Nanobody variants against an ArsR/SmtB family transcription factor from Actinomycetes

Target, an ArsR/SmtB family transcription factor: MSDSNRLHLLLLLAEGSRSVRELTELSGMSQTLVSHHLTPLREQGLVTVTPRGRSNVYALCCEALAGPVRLLATLAALTPEGADACCADRSA
First parent sequence, a nanobody, with both chains numbered sequentially: EVQLVESGGGLVQPGGSLRLSCTASGMSGRASIMGWYRQAPGNQRELAATITPFGAPKYADSVKGRFTISRDKNTVYLQMNSLKPEDTAVYYCHLRLFLRPGYTEDYWGQGTQVTVSS

Predicted complex (target, then binder):
């Protein structure tokens, strides 16, 4: 199980919302694997999903997460202790 | 203001090797898929290889095992080994820039000639 795949999806979402098709294309993963990683992110309140026609569009639950996600990707060793997950109250 | 700068083409004998490079600028930090397409005289442009932001490659069947695509941020490389006369074509750097949900833009380099002949 690759935790880097999940971080890659978060990094793509830090740039803005994306459909599952776009996440599949940009990550190089199968759509099944992308959905597999998005499910726990949604259940943990890190991402939100909005239907758009027959597509689902994913986003980080709030802009406050974009900085910590980019920092983790840049430094590799940092923990997200500075992250403020504004959607955590709603997902619990 | 997206710009693509290509290099690396030339003339080589069958069995030889060449390395192409392409550097993109002006993407404003947006995600992109980069790659190489090729067009032989009288044919349509066809995919040779693509690579995702995190380094996942895809190859046309005709080049698998002989070509290797790699990427360092906004620079993409195509290592072409065991070249055959049928690889002769103009090779175009391609960038697909992802702007917002459902919106992409495609950018092309000027092309570089690769000629494989004995």
């Amino acid at each position: 199980m690759s935790d880097s795949n999940r971080l890659h999806l978060l990094l793509l979402l830090a740039e803005g919302s994306r459909s599952v098709r776009e996440l599949t294309e940009l990550s190089g993963m199968s759509q099944t694997l992308v959905s597999h990683h998005l499910t726990p992110l949604r259940e943990q309140g890190l991402v939100t999903v909005t239907p758009r026609g027959r597509s689902n569009v994913y986003a980080l639950c709030c802009e406050a997460l974009a900085g910590p996600v980019r920092l983790l990707a840049t430094l590799a060793a940092l923990t997200p202790e500075g992250a403020d997950a504004c959607c955590a109250d709603r997902s619990a | 203001e997206v710009q693509l700068v290509e290099s690396g083409g030339g003339l080589v004998q069958p069995g030889g090797s060449l390395r192409l490079s392409c550097t993109a600028s002006g993407m404003s930090g947006r995600a992109s898929i980069m790659g190489w397409y090729r067009q032989a005289p009288g044919n349509q442009r066809e995919l040779a290889a693509t690579i995702t932001p995190f380094g996942a490659p895809k190859y046309a069947d005709s080049v698998k095992g002989r070509f290797t695509i790699s990427r360092d941020k906004n620079t993409v490389y195509l290592q072409m080994n065991s070249l055959k006369p049928e690889d002769t074509a103009v090779y175009y750097c391609h960038l697909r820039l992802f702007l917002r949900p459902g919106y992409t833009e495609d950018y092309w380099g000027q092309g570089t000639q690769v000629t494989v002949s004995s």
Every structure and every binding effect described here was computed, not measured.

1. The first variant carried G29D and F54L. The interaction it made was predicted to lose strength against the parent sequence, which was kept. Gly29, in the first binding loop (CDR1), had only grazed the target's Glu15. Phe54, in CDR2, had lain against the target's His8, Leu11 and Leu12. The variant's modelled pose was too uncertain to show what replaced those contacts. One inference is that Asp29 brought a negative charge near Glu15, which is also negative. The shares of the two edits could not be separated.

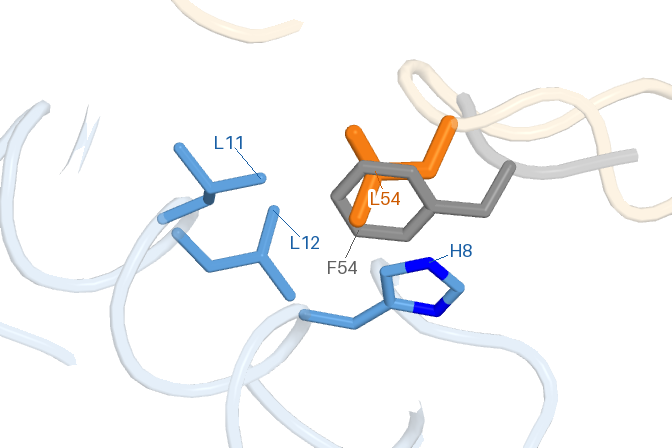
Close-up of F54L, with the old side chain in gray, the new one in orange and the target's His8, Leu11 and Leu12 in blue. In every panel, a dashed line is a polar contact in that particular model; only those that persist from model to model count as bonds in the text.

2. Next came P101F and G102Y, neighbours in CDR3. It was this variant whose binding to the target was assessed, and that binding was predicted to be far weaker than that of the parent sequence, which stayed in place. Pro101 had rested on the target's Ser17 and Val57, while the backbone of Gly102 had hydrogen-bonded to Glu22. Neither contact could be traced in the variant, because its pose was not reliable. Phe is much bulkier than Pro, so crowding at position 101 is a reasonable inference, though the pair leaves open how much each edit cost.

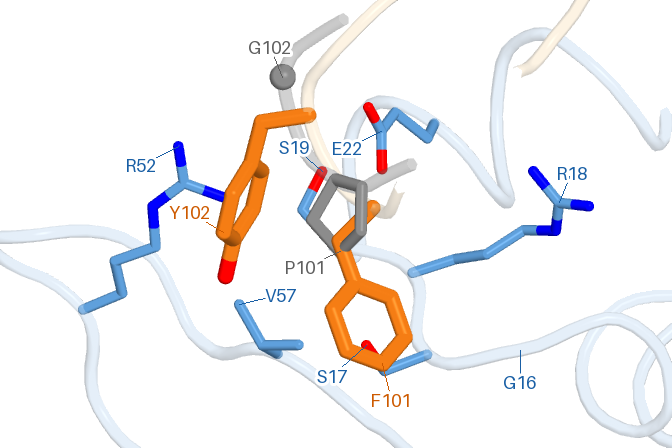
Close-up of P101F and G102Y, the variant laid onto the earlier design's pose, with the target's Gly16, Ser17, Arg18, Ser19, Glu22, Arg52 and Val57 drawn.

3. The third variant combined G29N in CDR1 with T52V in CDR2. With both engineered into the binder, the target was expected to find it a looser partner, and the parent sequence was retained. Gly29 had sat at the edge of Glu15's reach, and Thr52 had packed against the target's Leu26. The new side chains could not be placed with confidence. Val is close to Thr in size and less polar, so simple chemistry does not say why a site beside a leucine should have suffered. The contacts left the result unexplained, and either edit may have been responsible.

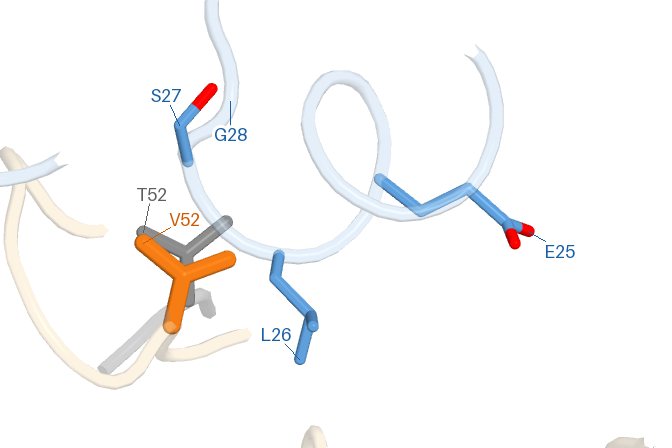
Close-up of T52V, with the target's Glu25, Leu26, Ser27 and Gly28 drawn.

4. G29R was then tried alone. Applied to the parent sequence, it was predicted to be binding-neutral, and it was not carried forward. Where Gly29 had made only slight contact with Glu15, the model placed Arg29 close to the target's Arg70, another positive charge. It showed no salt bridge to Glu15. The inference is that nearness to a like charge offset whatever the longer side chain could offer.

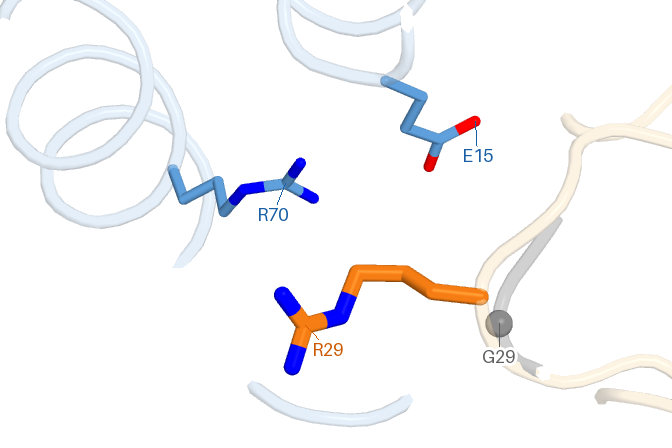
Close-up of G29R, the old binder laid onto the new pose, with the target's Glu15 and Arg70 drawn.

5. This variant joined T52F in CDR2 to F98I in CDR3. The interaction it made was predicted to lose a great deal of strength against the parent sequence, which remained the reference. Thr52 had packed on Leu26. Phe98 had covered a wider patch of the same target helix, touching Glu22, Glu25 and Leu26. No trustworthy pose emerged for the variant. Ile is greasy but has no aromatic ring, so a loss of flat surface at position 98 is a plausible inference. The larger Phe52 may also have contributed, and this pair could not tell them apart.

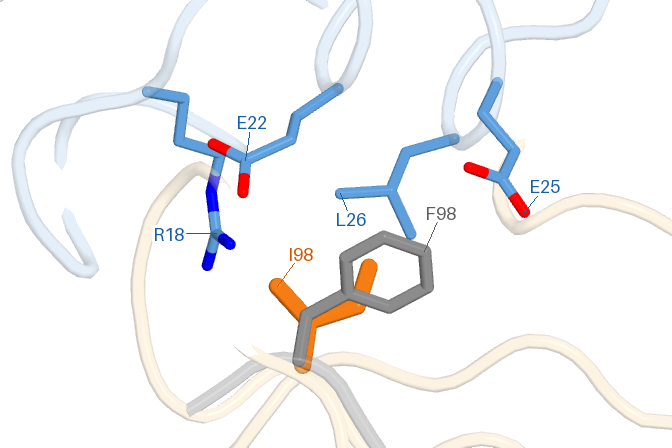
Close-up of F98I, the variant laid onto the earlier design's pose, with the target's Arg18, Glu22, Glu25 and Leu26 drawn.

6. F98V changed the same CDR3 position by itself. It was the F98V variant whose binding was assessed here, and that binding was predicted to be far weaker than that of the parent sequence, which was kept. Phe98 again started from its contacts with Glu22, Glu25 and Leu26, and again the new pose was too doubtful to read. With no second edit present, the predicted loss belonged to this position. Val is hydrophobic but small and not aromatic, so the likely inference is that it could not fill the area Phe98 had covered.

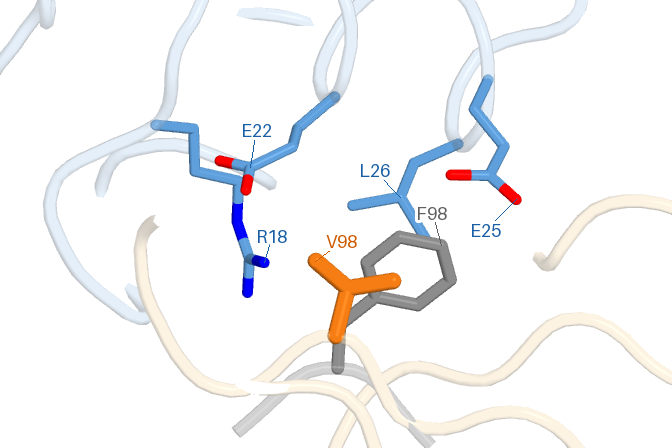
Close-up of F98V, with the target's Arg18, Glu22, Glu25 and Leu26 drawn.

7. The next variant paired A31P in CDR1 with P101A in CDR3. With these edits engineered into the binder, the target was expected to find it a tighter partner, and the variant became the new parent sequence. Ala31 had packed on Leu26 and made a backbone hydrogen bond to Glu15. Pro31 had no such bond, but it packed on Leu12, Arg18 and Leu26. Ala101 kept contact with Val57 and gave up Ser17. Nearby, the backbone of Leu99 gained a hydrogen bond to Arg18. The broader contact of Pro31 is a plausible source of the gain, but the edits were never tested apart.

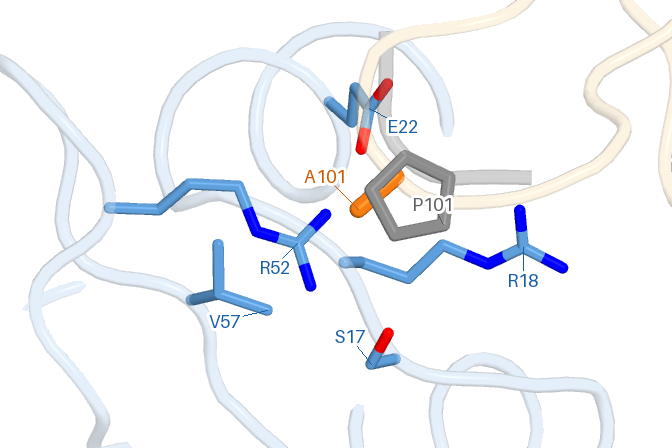
Close-up of P101A, with the target's Ser17, Arg18, Glu22, Arg52 and Val57 drawn.

8. I33R in CDR1 was combined with L99W in CDR3. Applied to the parent sequence, the pair was predicted to disfavor binding strongly, and it was dropped. Ile33 had packed against Glu25 and Leu26, and Leu99 had held Arg18 through its backbone. The variant had no dependable pose in which to look for either contact. Arg33 would have put a charged group where a greasy one had met Leu26, which is a reasonable inference for part of the loss. The effect of Trp99 remained unknown.

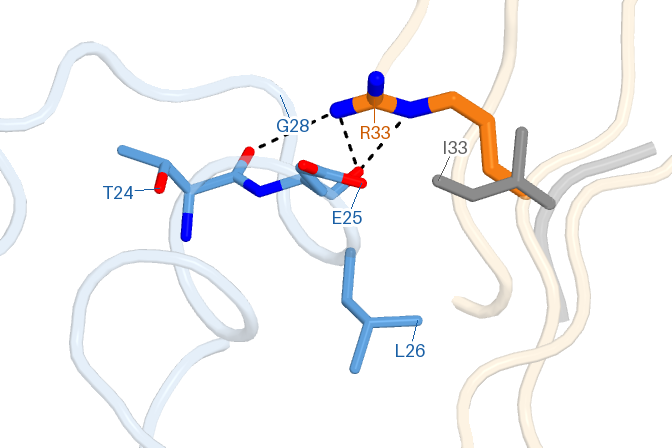
Close-up of I33R, with the target's Thr24, Glu25, Leu26 and Gly28 drawn.

9. S28G was a single edit in CDR1. The interaction made by this variant was predicted to gain strength over the parent sequence, and the edit was carried forward. Ser28 had made no lasting contact with the target, and Gly28 did little more than skim Glu15. In CDR3, which had not been edited, Ala101 now also packed on Arg18. Gly has no side chain, so an easier fit of the loop is a possible inference, but the contacts at position 28 itself explain little.

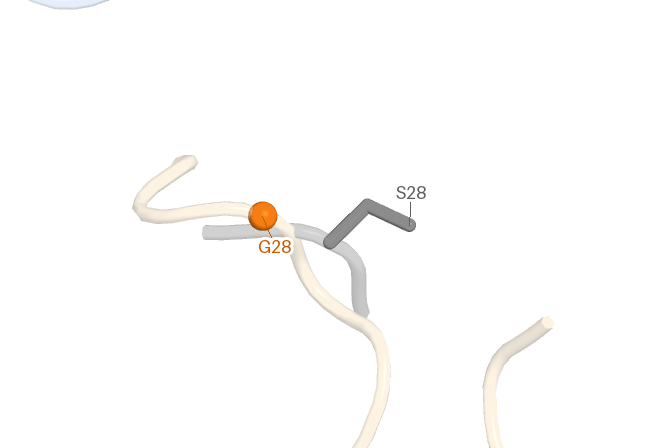
Close-up of S28G, where no target residue is close enough to be drawn.

10. R30H altered another CDR1 position. It was the R30H variant whose binding was assessed, and that binding was predicted to be on par with that of the parent sequence, which stayed as it was. Arg30 had been only marginally in touch with Glu15, and His30 was the same. With so little contact before or after, the inference is that this side chain had little to lose.

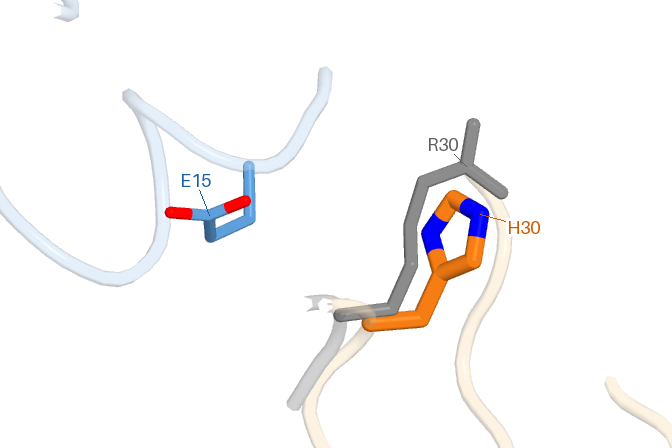
Close-up of R30H, with the target's Glu15 drawn.

11. A56H in CDR2 was joined to G102Y in CDR3. With both built into the binder, the target was expected to find it an unchanged partner, so the parent sequence was kept. Ala56 had lain at the margin of Ser27 and Gly28. The side chain of His56 hydrogen-bonded to the backbone of Ser27, and the residue packed on Gly28. Tyr102 kept the backbone hydrogen bond to Glu22, added one from its side chain to the backbone of Arg52, and packed on Ser19, Arg52 and Val57. Against this, Leu99 lost its backbone hydrogen bond to Arg18. One inference is that the new contacts were offset by losses elsewhere.

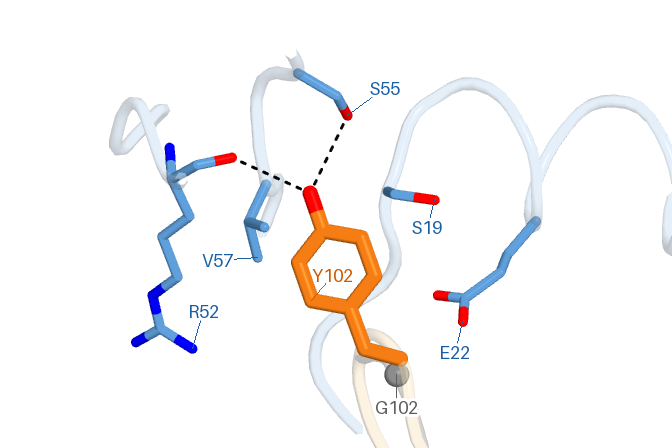
Close-up of G102Y, with the target's Ser19, Glu22, Arg52, Ser55 and Val57 drawn.

12. F98R returned to CDR3. Applied to the parent sequence, it was predicted to disfavor binding strongly, and it was not adopted. Phe98 had by now added a backbone hydrogen bond to Arg18 to its packing on Glu22, Glu25 and Leu26. The variant gave no pose firm enough to show what Arg98 did. Arg is long and could in principle have met the two glutamates, but it lacks an aromatic face, and that loss is the likely inference.

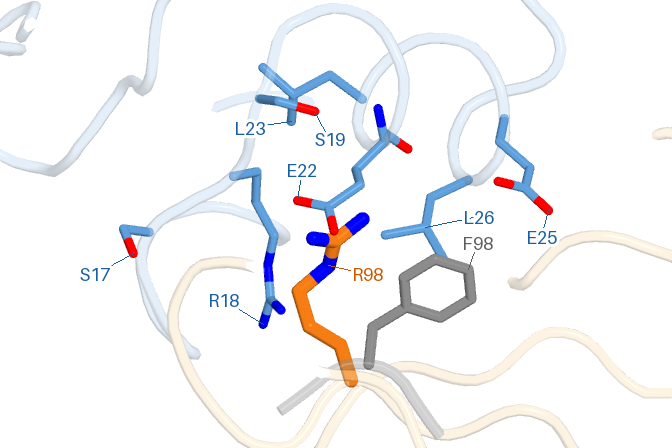
Close-up of F98R, the variant laid onto the earlier design's pose, with the target's Ser17, Arg18, Ser19, Glu22, Leu23, Glu25 and Leu26 drawn.

13. R30F in CDR1 came together with Y103F in CDR3. The interaction made by this variant was predicted to lose strength against the parent sequence, which was retained. Arg30 had brushed Glu15, while Phe30 brushed Arg18 instead. Residue 103 stayed at the fringe of Glu22 as either Tyr or Phe. The clearer changes lay elsewhere: Pro31 no longer packed on Glu15, nor Ala101 on Ser17. Those losses fit the weaker prediction, but they could not be assigned to one edit.

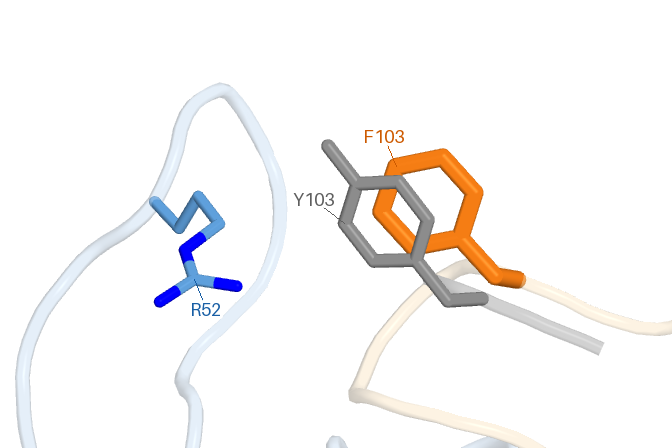
Close-up of Y103F, with the target's Arg52 drawn.

14. G28L placed a large hydrophobic side chain in CDR1. It was the G28L variant whose binding was assessed, and that binding was predicted to be weaker than that of the parent sequence, which was kept. Gly28 had been just within reach of Glu15, and Leu28 held no stable contact with the target at all. The inference is that added bulk here found nothing to pack against.

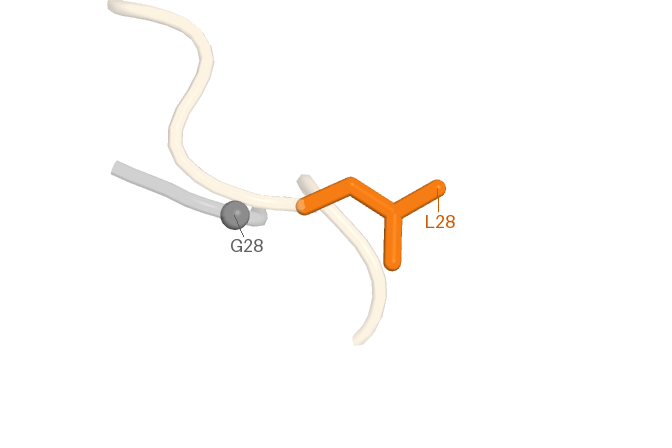
Close-up of G28L, where no target residue is close enough to be drawn.

15. R96G and A101V both fell in CDR3. With the two engineered into the binder, the target was expected to find it a far looser partner, and the parent sequence stood. Arg96 had been loosely placed beside Glu25. Ala101 had been busier, with backbone hydrogen bonds to Ser17 and Arg52 and packing on Ser17, Arg18 and Val57. The variant's pose was too unsure to follow any of this. Gly96 removed a positive charge near a negative one, a plausible inference for some of the loss, but Val101 could equally have mattered.

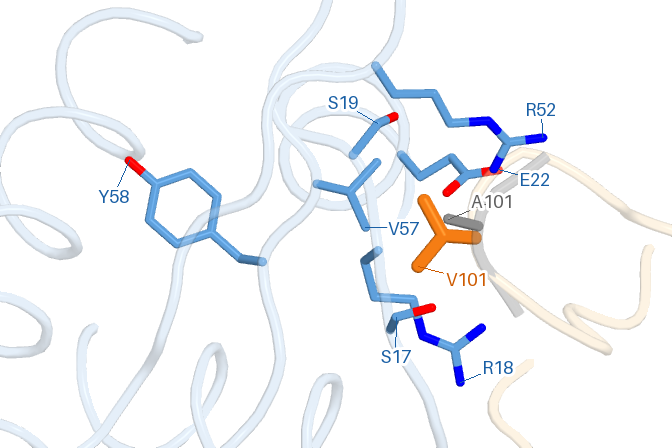
Close-up of A101V, the variant laid onto the earlier design's pose, with the target's Ser17, Arg18, Ser19, Glu22, Arg52, Val57 and Tyr58 drawn.

16. G29R was tried again, now with T104D in CDR3. Applied to the parent sequence, the pair was predicted to favor binding, and the variant became the new parent sequence. Arg29 now formed a salt bridge with Glu15 and packed on both Glu15 and Arg70, although its charge still lay close to that of Arg70. Phe98 lost its packing on Glu25. Residue 104 had no steady contact with the target as either Thr or Asp. The pairing of opposite charges at Glu15 is the likely inference, but the share owed to Asp104 was not isolated.

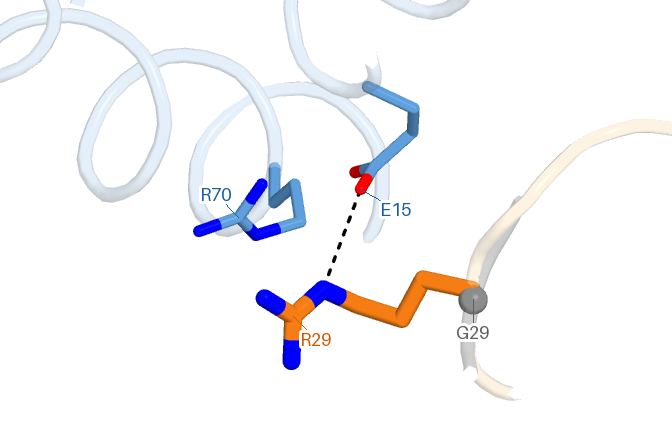
Close-up of G29R, with the target's Glu15 and Arg70 drawn.

17. F54I altered CDR2 alone. The interaction made by this variant was predicted to lose strength against the parent sequence, which was kept. Phe54 had packed on His8, Leu11 and Leu12. Ile54 still packed on His8 but touched Ser27 in place of the two leucines, and Leu99 lost its backbone hydrogen bond to Arg18. The inference is that the smaller, non-aromatic side chain could not cover the same greasy patch.

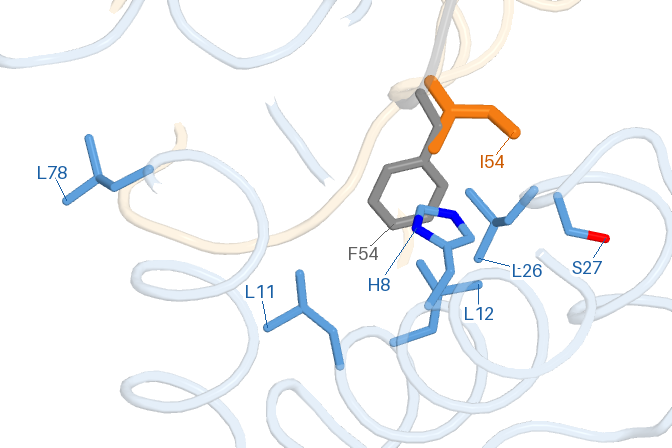
Close-up of F54I, with the target's His8, Leu11, Leu12, Leu26, Ser27 and Leu78 drawn.

The overall best was therefore the variant from paragraph 16, which carried A31P, P101A, S28G, G29R and T104D. Its binding was predicted to be far stronger than that of the first parent sequence, and its modelled interface was confident.

Best design: EVQLVESGGGLVQPGGSLRLSCTASGMGRRPSIMGWYRQAPGNQRELAATITPFGAPKYADSVKGRFTISRDKNTVYLQMNSLKPEDTAVYYCHLRLFLRAGYDEDYWGQGTQVTVSS

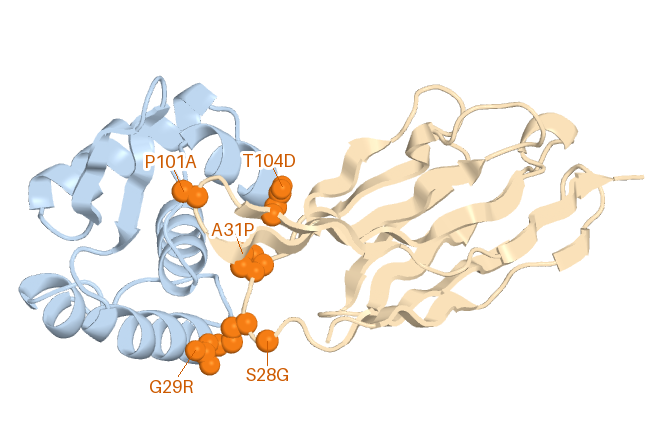
The whole final complex, with the target in pale blue, the binder in pale orange and the side chains that differ from the start shown as orange spheres.

What this target wants from a binder, as far as the predictions go, is first an aromatic side chain at binder position 98, facing Glu22 and Leu26 on the target. Val and Arg there were each predicted to be far worse alone, and Ile was far worse alongside another edit. Position 54 also favors Phe, which covers His8, Leu11 and Leu12; Ile was worse alone, and Leu was worse in a pair.

Around the target's Leu26, the predictions favor keeping Ile33, Thr52 and Pro53, with Pro31 close by. Arg33, Val52 and Phe52 appeared only in losing pairs, so the case against each is suggestive. Pro31 arrived in a winning pair with Ala101, and its own share is unknown.

Charge matters at the edges. Arg96 can pair with Glu25, and Arg29 with Glu15, but Arg29 was neutral in the first background and gained only later, beside Asp104. Asp29 and Asn29 both sat in losing pairs.

At position 101 a small residue looks safest, since Phe and Val each came in pairs that were far worse. Position 102 needs its backbone hydrogen bond to Glu22; Tyr there was tolerated once, beside His56, but not beside Phe101. Gly is favored at position 28 over both Ser and Leu. His was neutral at position 30, so that site seems to matter less. The predictions advise most clearly against giving up the aromatic rings at 98 and 54, and against adding bulk at 28.